# Mutating a nanobody against a Streptomyces acyl carrier protein

The target is an acyl carrier protein from Streptomyces.

Target sequence: MSKVTDNLPDVDALGRAAAALVAEHLGLPEGEVRSARCLFDLPGFDSLAVIAVLEGLEERAGREVPAERIMPEAFESITSIAELFLPDRPAGPDVRQEDTV

Starting nanobody, numbered sequentially along the chain: EVQLVESGGGVVQPGGSLRLSCAASGSIFRFEMMAWYRQAPGKQRELVALILSGGRIKSADSVKGRFTISRVNAKDTVYLQMNSLRPEDTALYYCYMMGSGYGGALQYWGQGTLVTVSS

Structure prediction before any mutation:
């Protein structure tokens, strides 16, 4: 685990953590997890796996996913799971970063 | 064969309360996740709240302190107690349940129950 600042999660680290959590839960090599077209195609990837990955990533990221972003489709790929944890836009109604018209 | 049966929607005034309920019929599976989603006219469907079989809850910031999700595992039933209702809570509310089947995840959606908060 790299020791970067805690201000922003590292998306590559989150993706690696997600793949490891899925692989550990399913008893599969991480390579098979990363090469899957859809995680729900992997043997044993079920609701328990979804919960394990979500909770495991929240613990490692040190924050909860904003509930509004938790759509079932997010768990179809490692990339979409990691993206749940990105600070992809400012929280709240404040639009300070993009002050263009 | 599994059907989610929703009830409790209706028309209320701002500040009012409603209790939604949703039960799975025909299920032989356990549902790890039960949730309520909503879709207002012209908006994307969004999570209102979810509850896991262990009791952990996640709720949208817009409803925290006003809505309470709960479940009764023995009845495969999830509830949404909605208090201090506002016009912006007007939406079609959908029940969602996810469980584990013999080939992986099983996901079920209800048909929706309409909540109208008018002033």
């Amino acid at each position: 685990m790299s020791k970067v600042t805690d201000n922003l999660p590292d998306v590559d680290a989150l993706g690696r953590a997600a793949a490891a959590l899925v692989a550990e839960h399913l008893g599969l090599p991480e390579g098979e997890v990363r090469s899957a077209r859809c995680l729900f195609d992997l043997p044993g990837f079920d609701s328990l796996a979804v919960i394990a990955v979500l909770e495991g990533l929240e613990e490692r990221a040190g924050r909860e996913v904003p509930a509004e972003r938790i759509m079932p489709e997010a768990f179809e790929s490692i990339t979409s799971i990691a993206e749940l944890f990105l600070p992809d836009r400012p929280a709240g109604p404040d639009v300070r970063q993009e002050d263009t018209v | 064969e599994v059907q989610l049966v929703e009830s409790g929607g209706g028309v209320v005034q701002p500040g009012g309360s409603l209790r939604l309920s949703c039960a799975a019929s025909g299920s032989i599976f356990r549902f790890e996740m039960m949730a309520w989603y909503r879709q207002a006219p012209g908006k994307q469907r969004e999570l209102v709240a979810l509850i896991l079989s262990g009791g952990r809850i996640k709720s949208a910031d817009s409803v925290k302190g006003r809505f309470t999700i709960s479940r009764v595992n023995a009845k495969d039933t999830v509830y949404l107690q909605m208090n201090s209702l506002r016009p912006e809570d007007t939406a079609l509310y959908y029940c969602y349940m996810m469980g584990s089947g013999y080939g992986g995840a099983l996901q079920y959606w209800g048909q929706g129950t309409l909540v109208t908060v008018s002033s």

All structures and binding outcomes here are computed predictions, not measurements.

## 1. L52N

L52N in CDR2 makes predicted binding much weaker. The binder's Leu52 rests against target Ile51, whereas the asparagine variant has no reliably placed complex. A polar amide is probably a poor partner for this hydrophobic spot on a target helix. The starting design remains the running best.

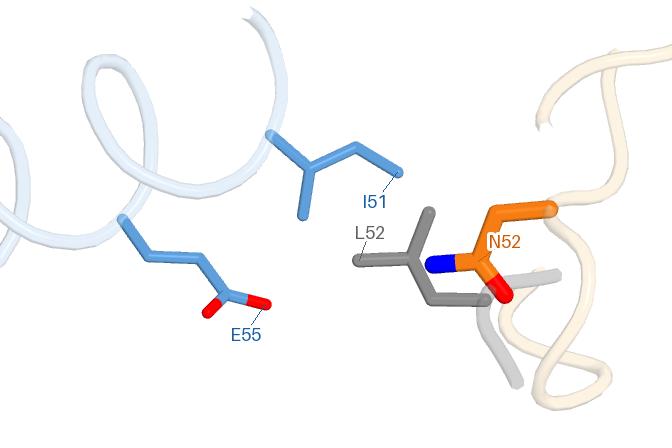
L52N beside target Ile51 and Glu55, with the old side chain gray, the new one orange and target residues blue. Here and below, any dashes link polar atoms that lie close in one sampled model; the description keeps to bonds found in a majority of the models.

## 2. K58R, G99K and G104D

Combining K58R in CDR2 with G99K and G104D in CDR3 is computed to be unfavorable. Lys58 forms salt bridges with target Glu58 and Glu64 and lies against Ile70; arginine keeps only the Glu58 bridge, despite having the same charge. Neither new CDR3 side chain makes a firm contact, and binder Ser100 loses its hold on target Asp46. Any of the three mutations could contribute.

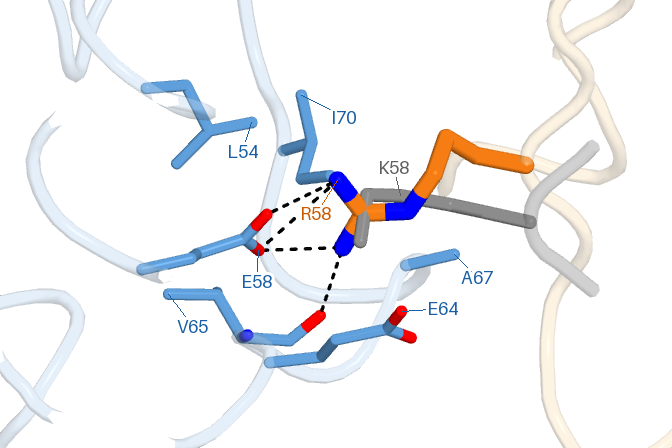
K58R with target Glu58, Glu64 and Ile70 among the surrounding residues.

## 3. E32D, R56N and S100L

E32D, R56N and S100L, one in each CDR, are together predicted to destabilize the complex. Asn56 gives up the arginine's salt bridges to target Glu55, Glu58 and Glu64. Leu100 touches target Gly44 but lacks the serine's hydrogen bonds to Asp46 and Ser47. The binder shifts, and although Asp32 gains hydrogen bonds to target Ser47, it sits near the like-charged Asp46. The lost polar contacts plausibly outweigh the gains.

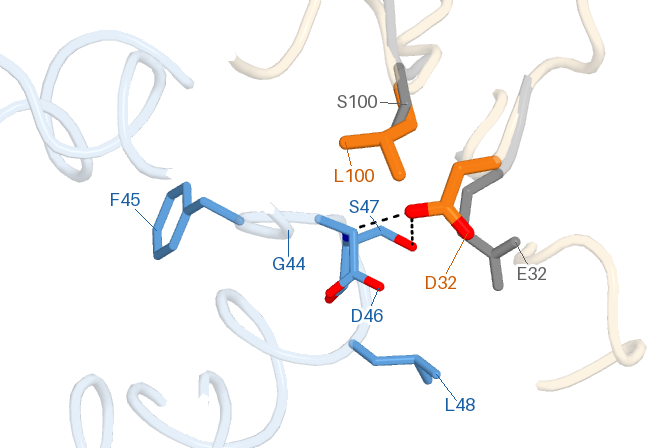
E32D and S100L near target Gly44, Asp46 and Ser47, with the old binder overlaid on the new pose.

## 4. E32D and Y102G

With E32D in CDR1 and Y102G in CDR3, the modelled interaction gets stronger. Glu32 lies against target Leu48 and Ile51; the shorter aspartate contacts Ser47 and Leu48 and hydrogen-bonds to Ser47. A hydroxyl likely suits the carboxylate better than purely hydrophobic neighbors do. Binder position 102 has no lasting contact either way, but its share cannot be separated. This variant becomes the running best.

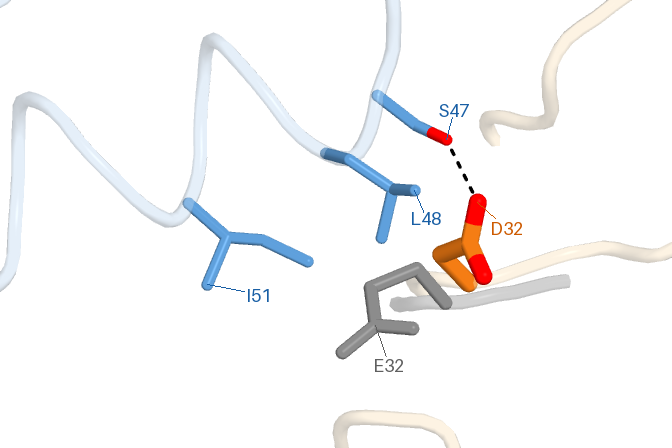
E32D alongside target Ser47, Leu48 and Ile51.

## 5. S100N

Predicted binding is weaker with S100N in CDR3. Ser100 hydrogen-bonds to target Asp46 and Ser47, where a loop enters a helix, while asparagine only grazes Gly44 and Asp46. The bridge from binder Lys58 to target Glu58 also disappears. Polarity alone seems insufficient here, and the small hydroxyl probably fits the geometry better.

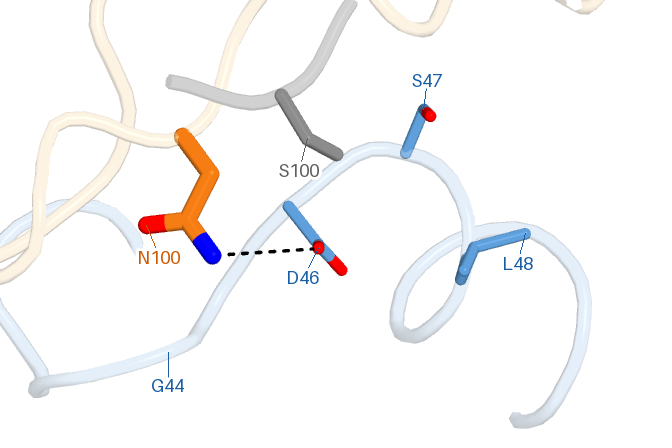
S100N near target Gly44, Asp46, Ser47 and Leu48.

## 6. S53I

The CDR2 mutation S53I is computed to be unfavorable. Neither serine nor isoleucine consistently reaches the target, so the contacts do not explain the result.

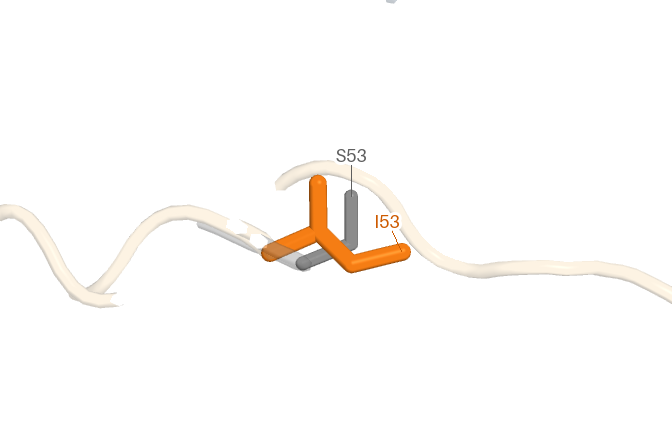
S53I, with no target residue near enough to draw.

## 7. G104Q

G104Q in CDR3 is predicted to stabilize the complex and joins the running best. Glycine brushes target Phe45 and Asp46, and glutamine adds only a glancing approach to Phe40, while binder Gln107 loses its packing against that ring. These marginal contacts offer no clear reason for the gain.

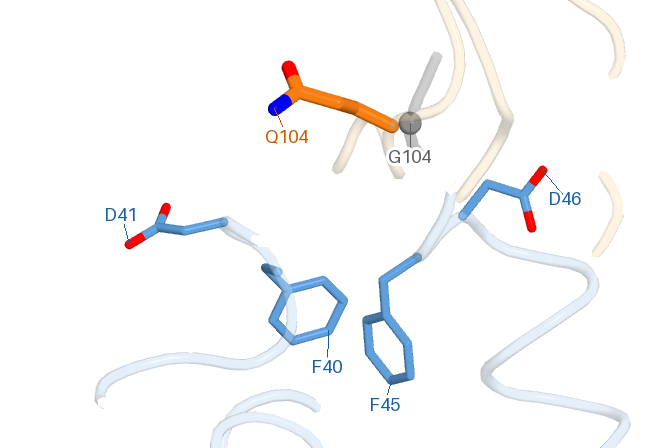
G104Q beside target Phe40, Asp41, Phe45 and Asp46.

## 8. L106V

The modelled interaction gets weaker with L106V in CDR3. Neither side chain has a persistent target contact. The β-branched valine might alter the loop's shape, but the contacts give no evidence for a cause.

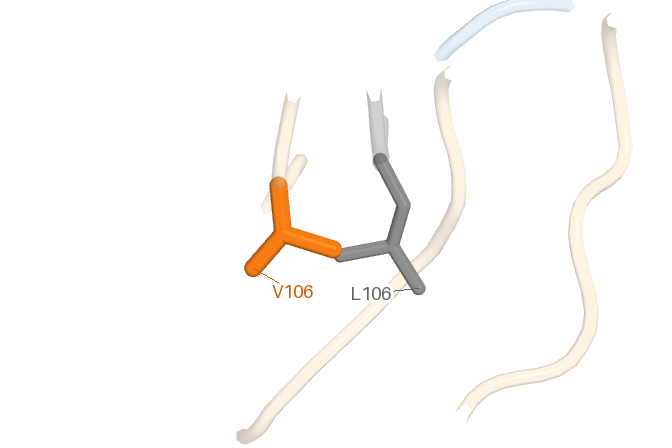
L106V, with no target residue within drawing range.

## 9. D32G and K58R

Pairing D32G in CDR1 with K58R in CDR2 is predicted to destabilize the complex. Glycine removes the hydrogen bond to target Ser47, and binder Ser100 loses its bonds to that residue too. Arg58 reaches the backbone of target Val65 but again forfeits Glu64 and Ile70. Contacts suffer in both regions, so neither mutation can take all the blame.

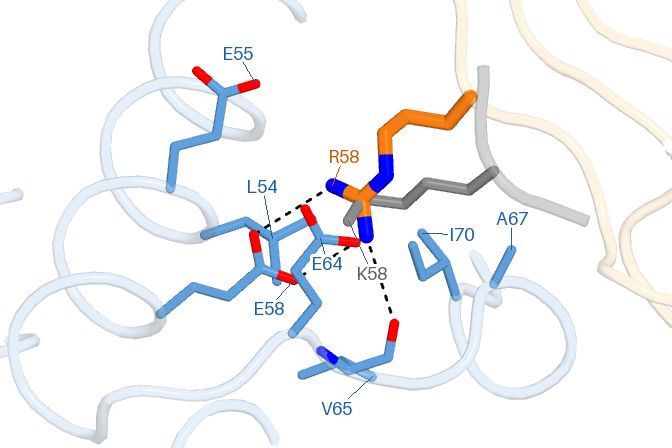
K58R among target residues including Glu58, Glu64, Val65 and Ile70.

## 10. Q104G and Q107D

Q104G and Q107D, both in CDR3, are computed to be strongly unfavorable together. The two glutamines only skim the target, and their replacements make no stable contact. The damage appears indirect: binder Asp32 no longer packs against target Ser47, and binder Ser100 loses its hydrogen bonds to the same serine.

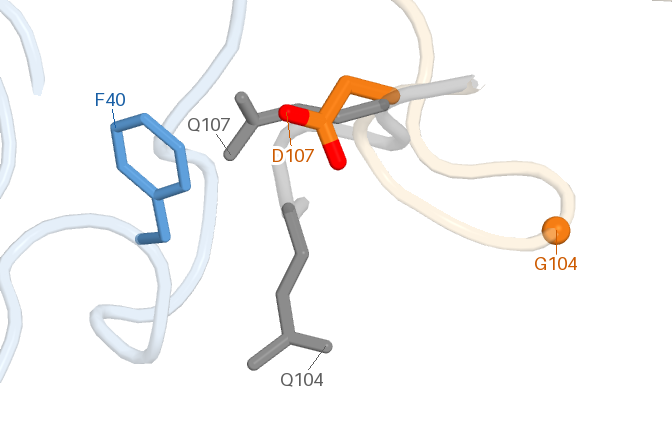
Q104G and Q107D near target Phe40, with the old binder overlaid on the new pose.

## 11. D32Y and G103S

Predicted binding is much weaker with D32Y in CDR1 and G103S in CDR3. In the running best, Asp32 hydrogen-bonds to target Ser47, and Gly103 makes a backbone hydrogen bond with target Gly44. The variant has no dependable binding pose. Tyrosine may be too bulky, or serine may disturb a conformation that glycine allows, but both ideas are conjecture.

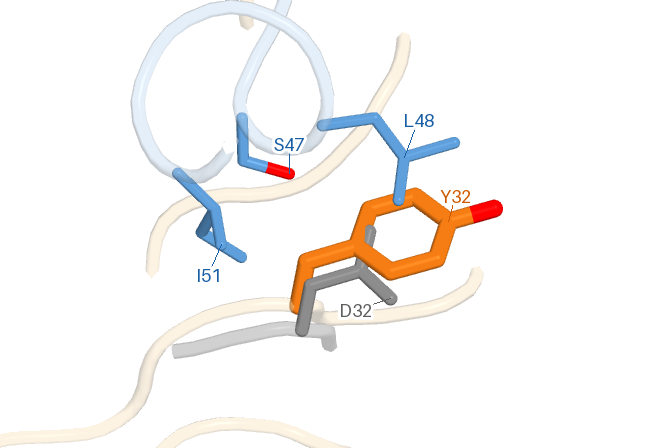
D32Y next to target Ser47, Leu48 and Ile51.

## 12. L52Q and M98N

L52Q in CDR2 plus M98N in CDR3 is predicted to destabilize the complex greatly. Leu52 covers target Ile51, and Met98 lies against target Phe40, Ser47 and Val50. With amides at both positions, the binder cannot be placed with confidence. Lost hydrophobic packing is a likely cause, consistent with L52N, although the separate cost of M98N is unknown.

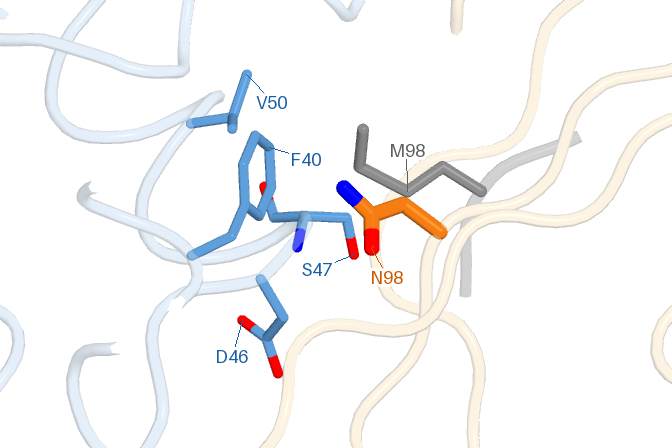
M98N near target Phe40, Asp46, Ser47 and Val50.

## 13. R30Y

R30Y in CDR1 leaves predicted binding about the same. Neither residue engages the target steadily, which may explain why removing the charge is tolerated. Binder Gln107 regains contact with target Phe40 without evident benefit, and the running best keeps Arg30.

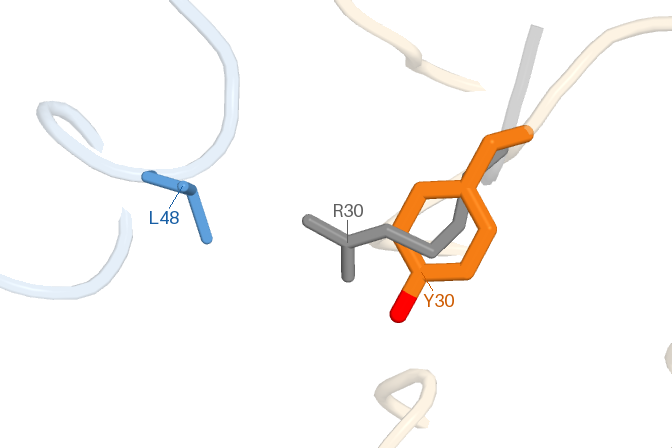
R30Y with target Leu48.

## 14. M33I, S53I and Q104G

The combination of M33I, S53I and Q104G is computed to be roughly neutral and is not carried forward. In CDR1, Ile33 sits against target Val50 and Ile51, which methionine hardly reaches. Ile53 stays clear of the target, and Gly104 only brushes it. Since S53I alone is unfavorable and Gln104 earlier outperforms glycine, those two mutations may be cancelling a gain from Ile33.

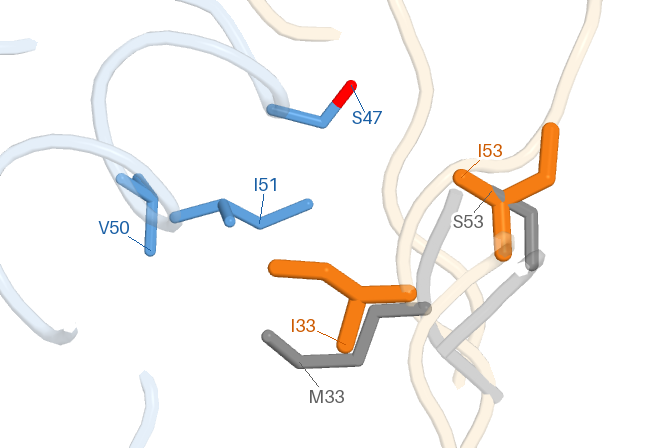
M33I and S53I with target Ser47, Val50 and Ile51.

## 15. M33I, M34V and Q107D

With M33I and M34V in CDR1 and Q107D in CDR3, the modelled interaction gets stronger, and all three enter the running best. Ile33 again turns a faint touch into packing against target Val50 and Ile51, and binder Arg56 recovers salt bridges to target Glu58 and Glu64. Position 34 has no steady contact before or after, and Asp107 merely grazes target Pro72.

Better hydrophobic packing is a plausible explanation, though no variant isolates Ile33. Q107D also appears in variant 10, so its presence alone does not decide the outcome.

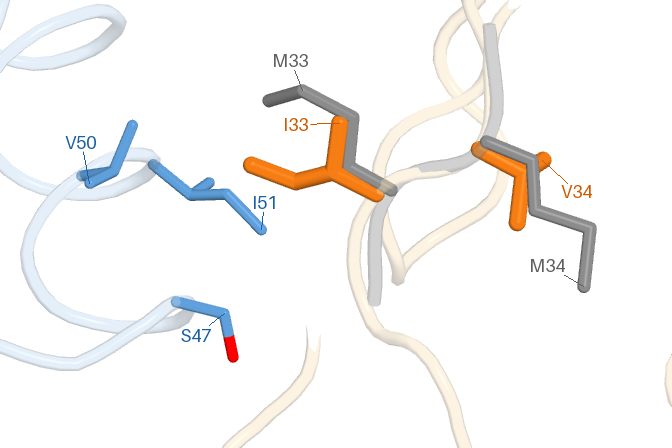
M33I and M34V with target Ser47, Val50 and Ile51.

## 16. A105S

A105S in CDR3 makes predicted binding weaker. Ala105 nestles against target Phe40 and Asp46 and forms a backbone hydrogen bond with Phase45; serine retains only the Phe40 contact. Binder Gly99 gains bonds to target Ser47, but Ser100 loses its own to target Asp46 and Ser47. The added hydroxyl seems to rearrange a closely fitted loop, and alanine stays.

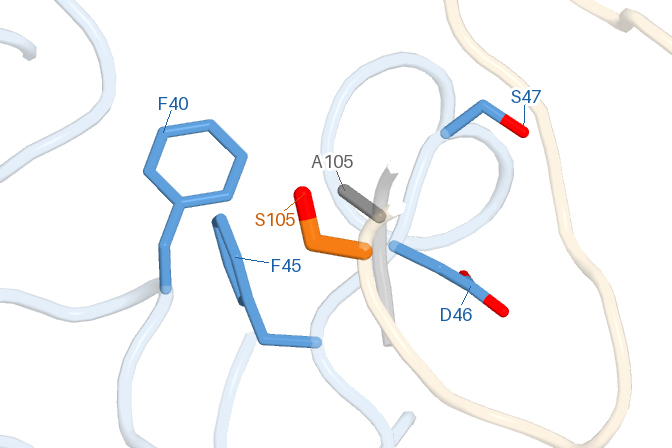
A105S beside target Phe40, Phe45, Asp46 and Ser47.

## The final design and what the target wants

Variant 15 is the overall best, carrying E32D, M33I, M34V, Y102G, G104Q and Q107D. Its interface is confidently modelled, and its predicted binding is much stronger than the starting design's.

Final sequence: EVQLVESGGGVVQPGGSLRLSCAASGSIFRFDIVAWYRQAPGKQRELVALILSGGRIKSADSVKGRFTISRVNAKDTVYLQMNSLRPEDTALYYCYMMGSGGGQALDYWGQGTLVTVSS

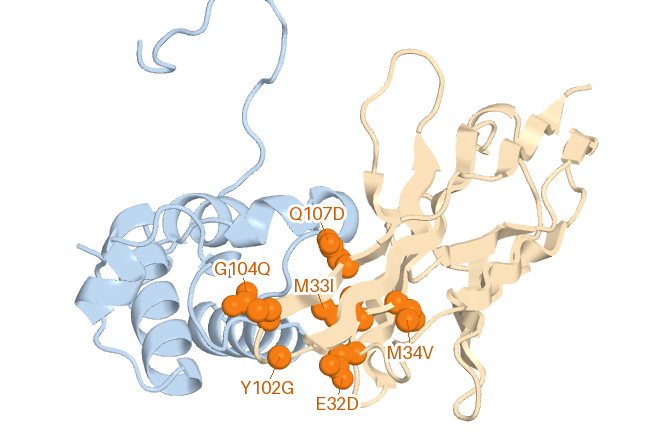
The whole final complex, with the target pale blue, the binder pale orange and side chains that differ from the start as orange spheres.

The predictions favor hydrophobic side chains over target Val50 and Ile51, supplied by binder Ile33, Leu52 and Met98, with the clearest evidence for Leu52. Around target Asp46 and Ser47, they favor short hydrogen-bonding residues, Asp32 and Ser100, while the binder's small Gly103 and Ala105 pair with the backbone of the adjoining loop. Gln104 is also preferred, for unclear reasons.

Opposite target Glu55, Glu58 and Glu64, the favored designs keep the positive charges of Arg56 and Lys58. Binder Tyr37, Leu50, Tyr96 and Trp109 cover the target stretch from Ile70 to Pro72, although no variant tests them.

The predictions argue against an amide at binder position 52, a larger residue at 100 and a hydroxyl at 105. They also disfavor Arg58, and glycine or tyrosine at 32, on evidence from combined mutations only. Even positions without target contacts need care, since S53I and L106V each weaken predicted binding.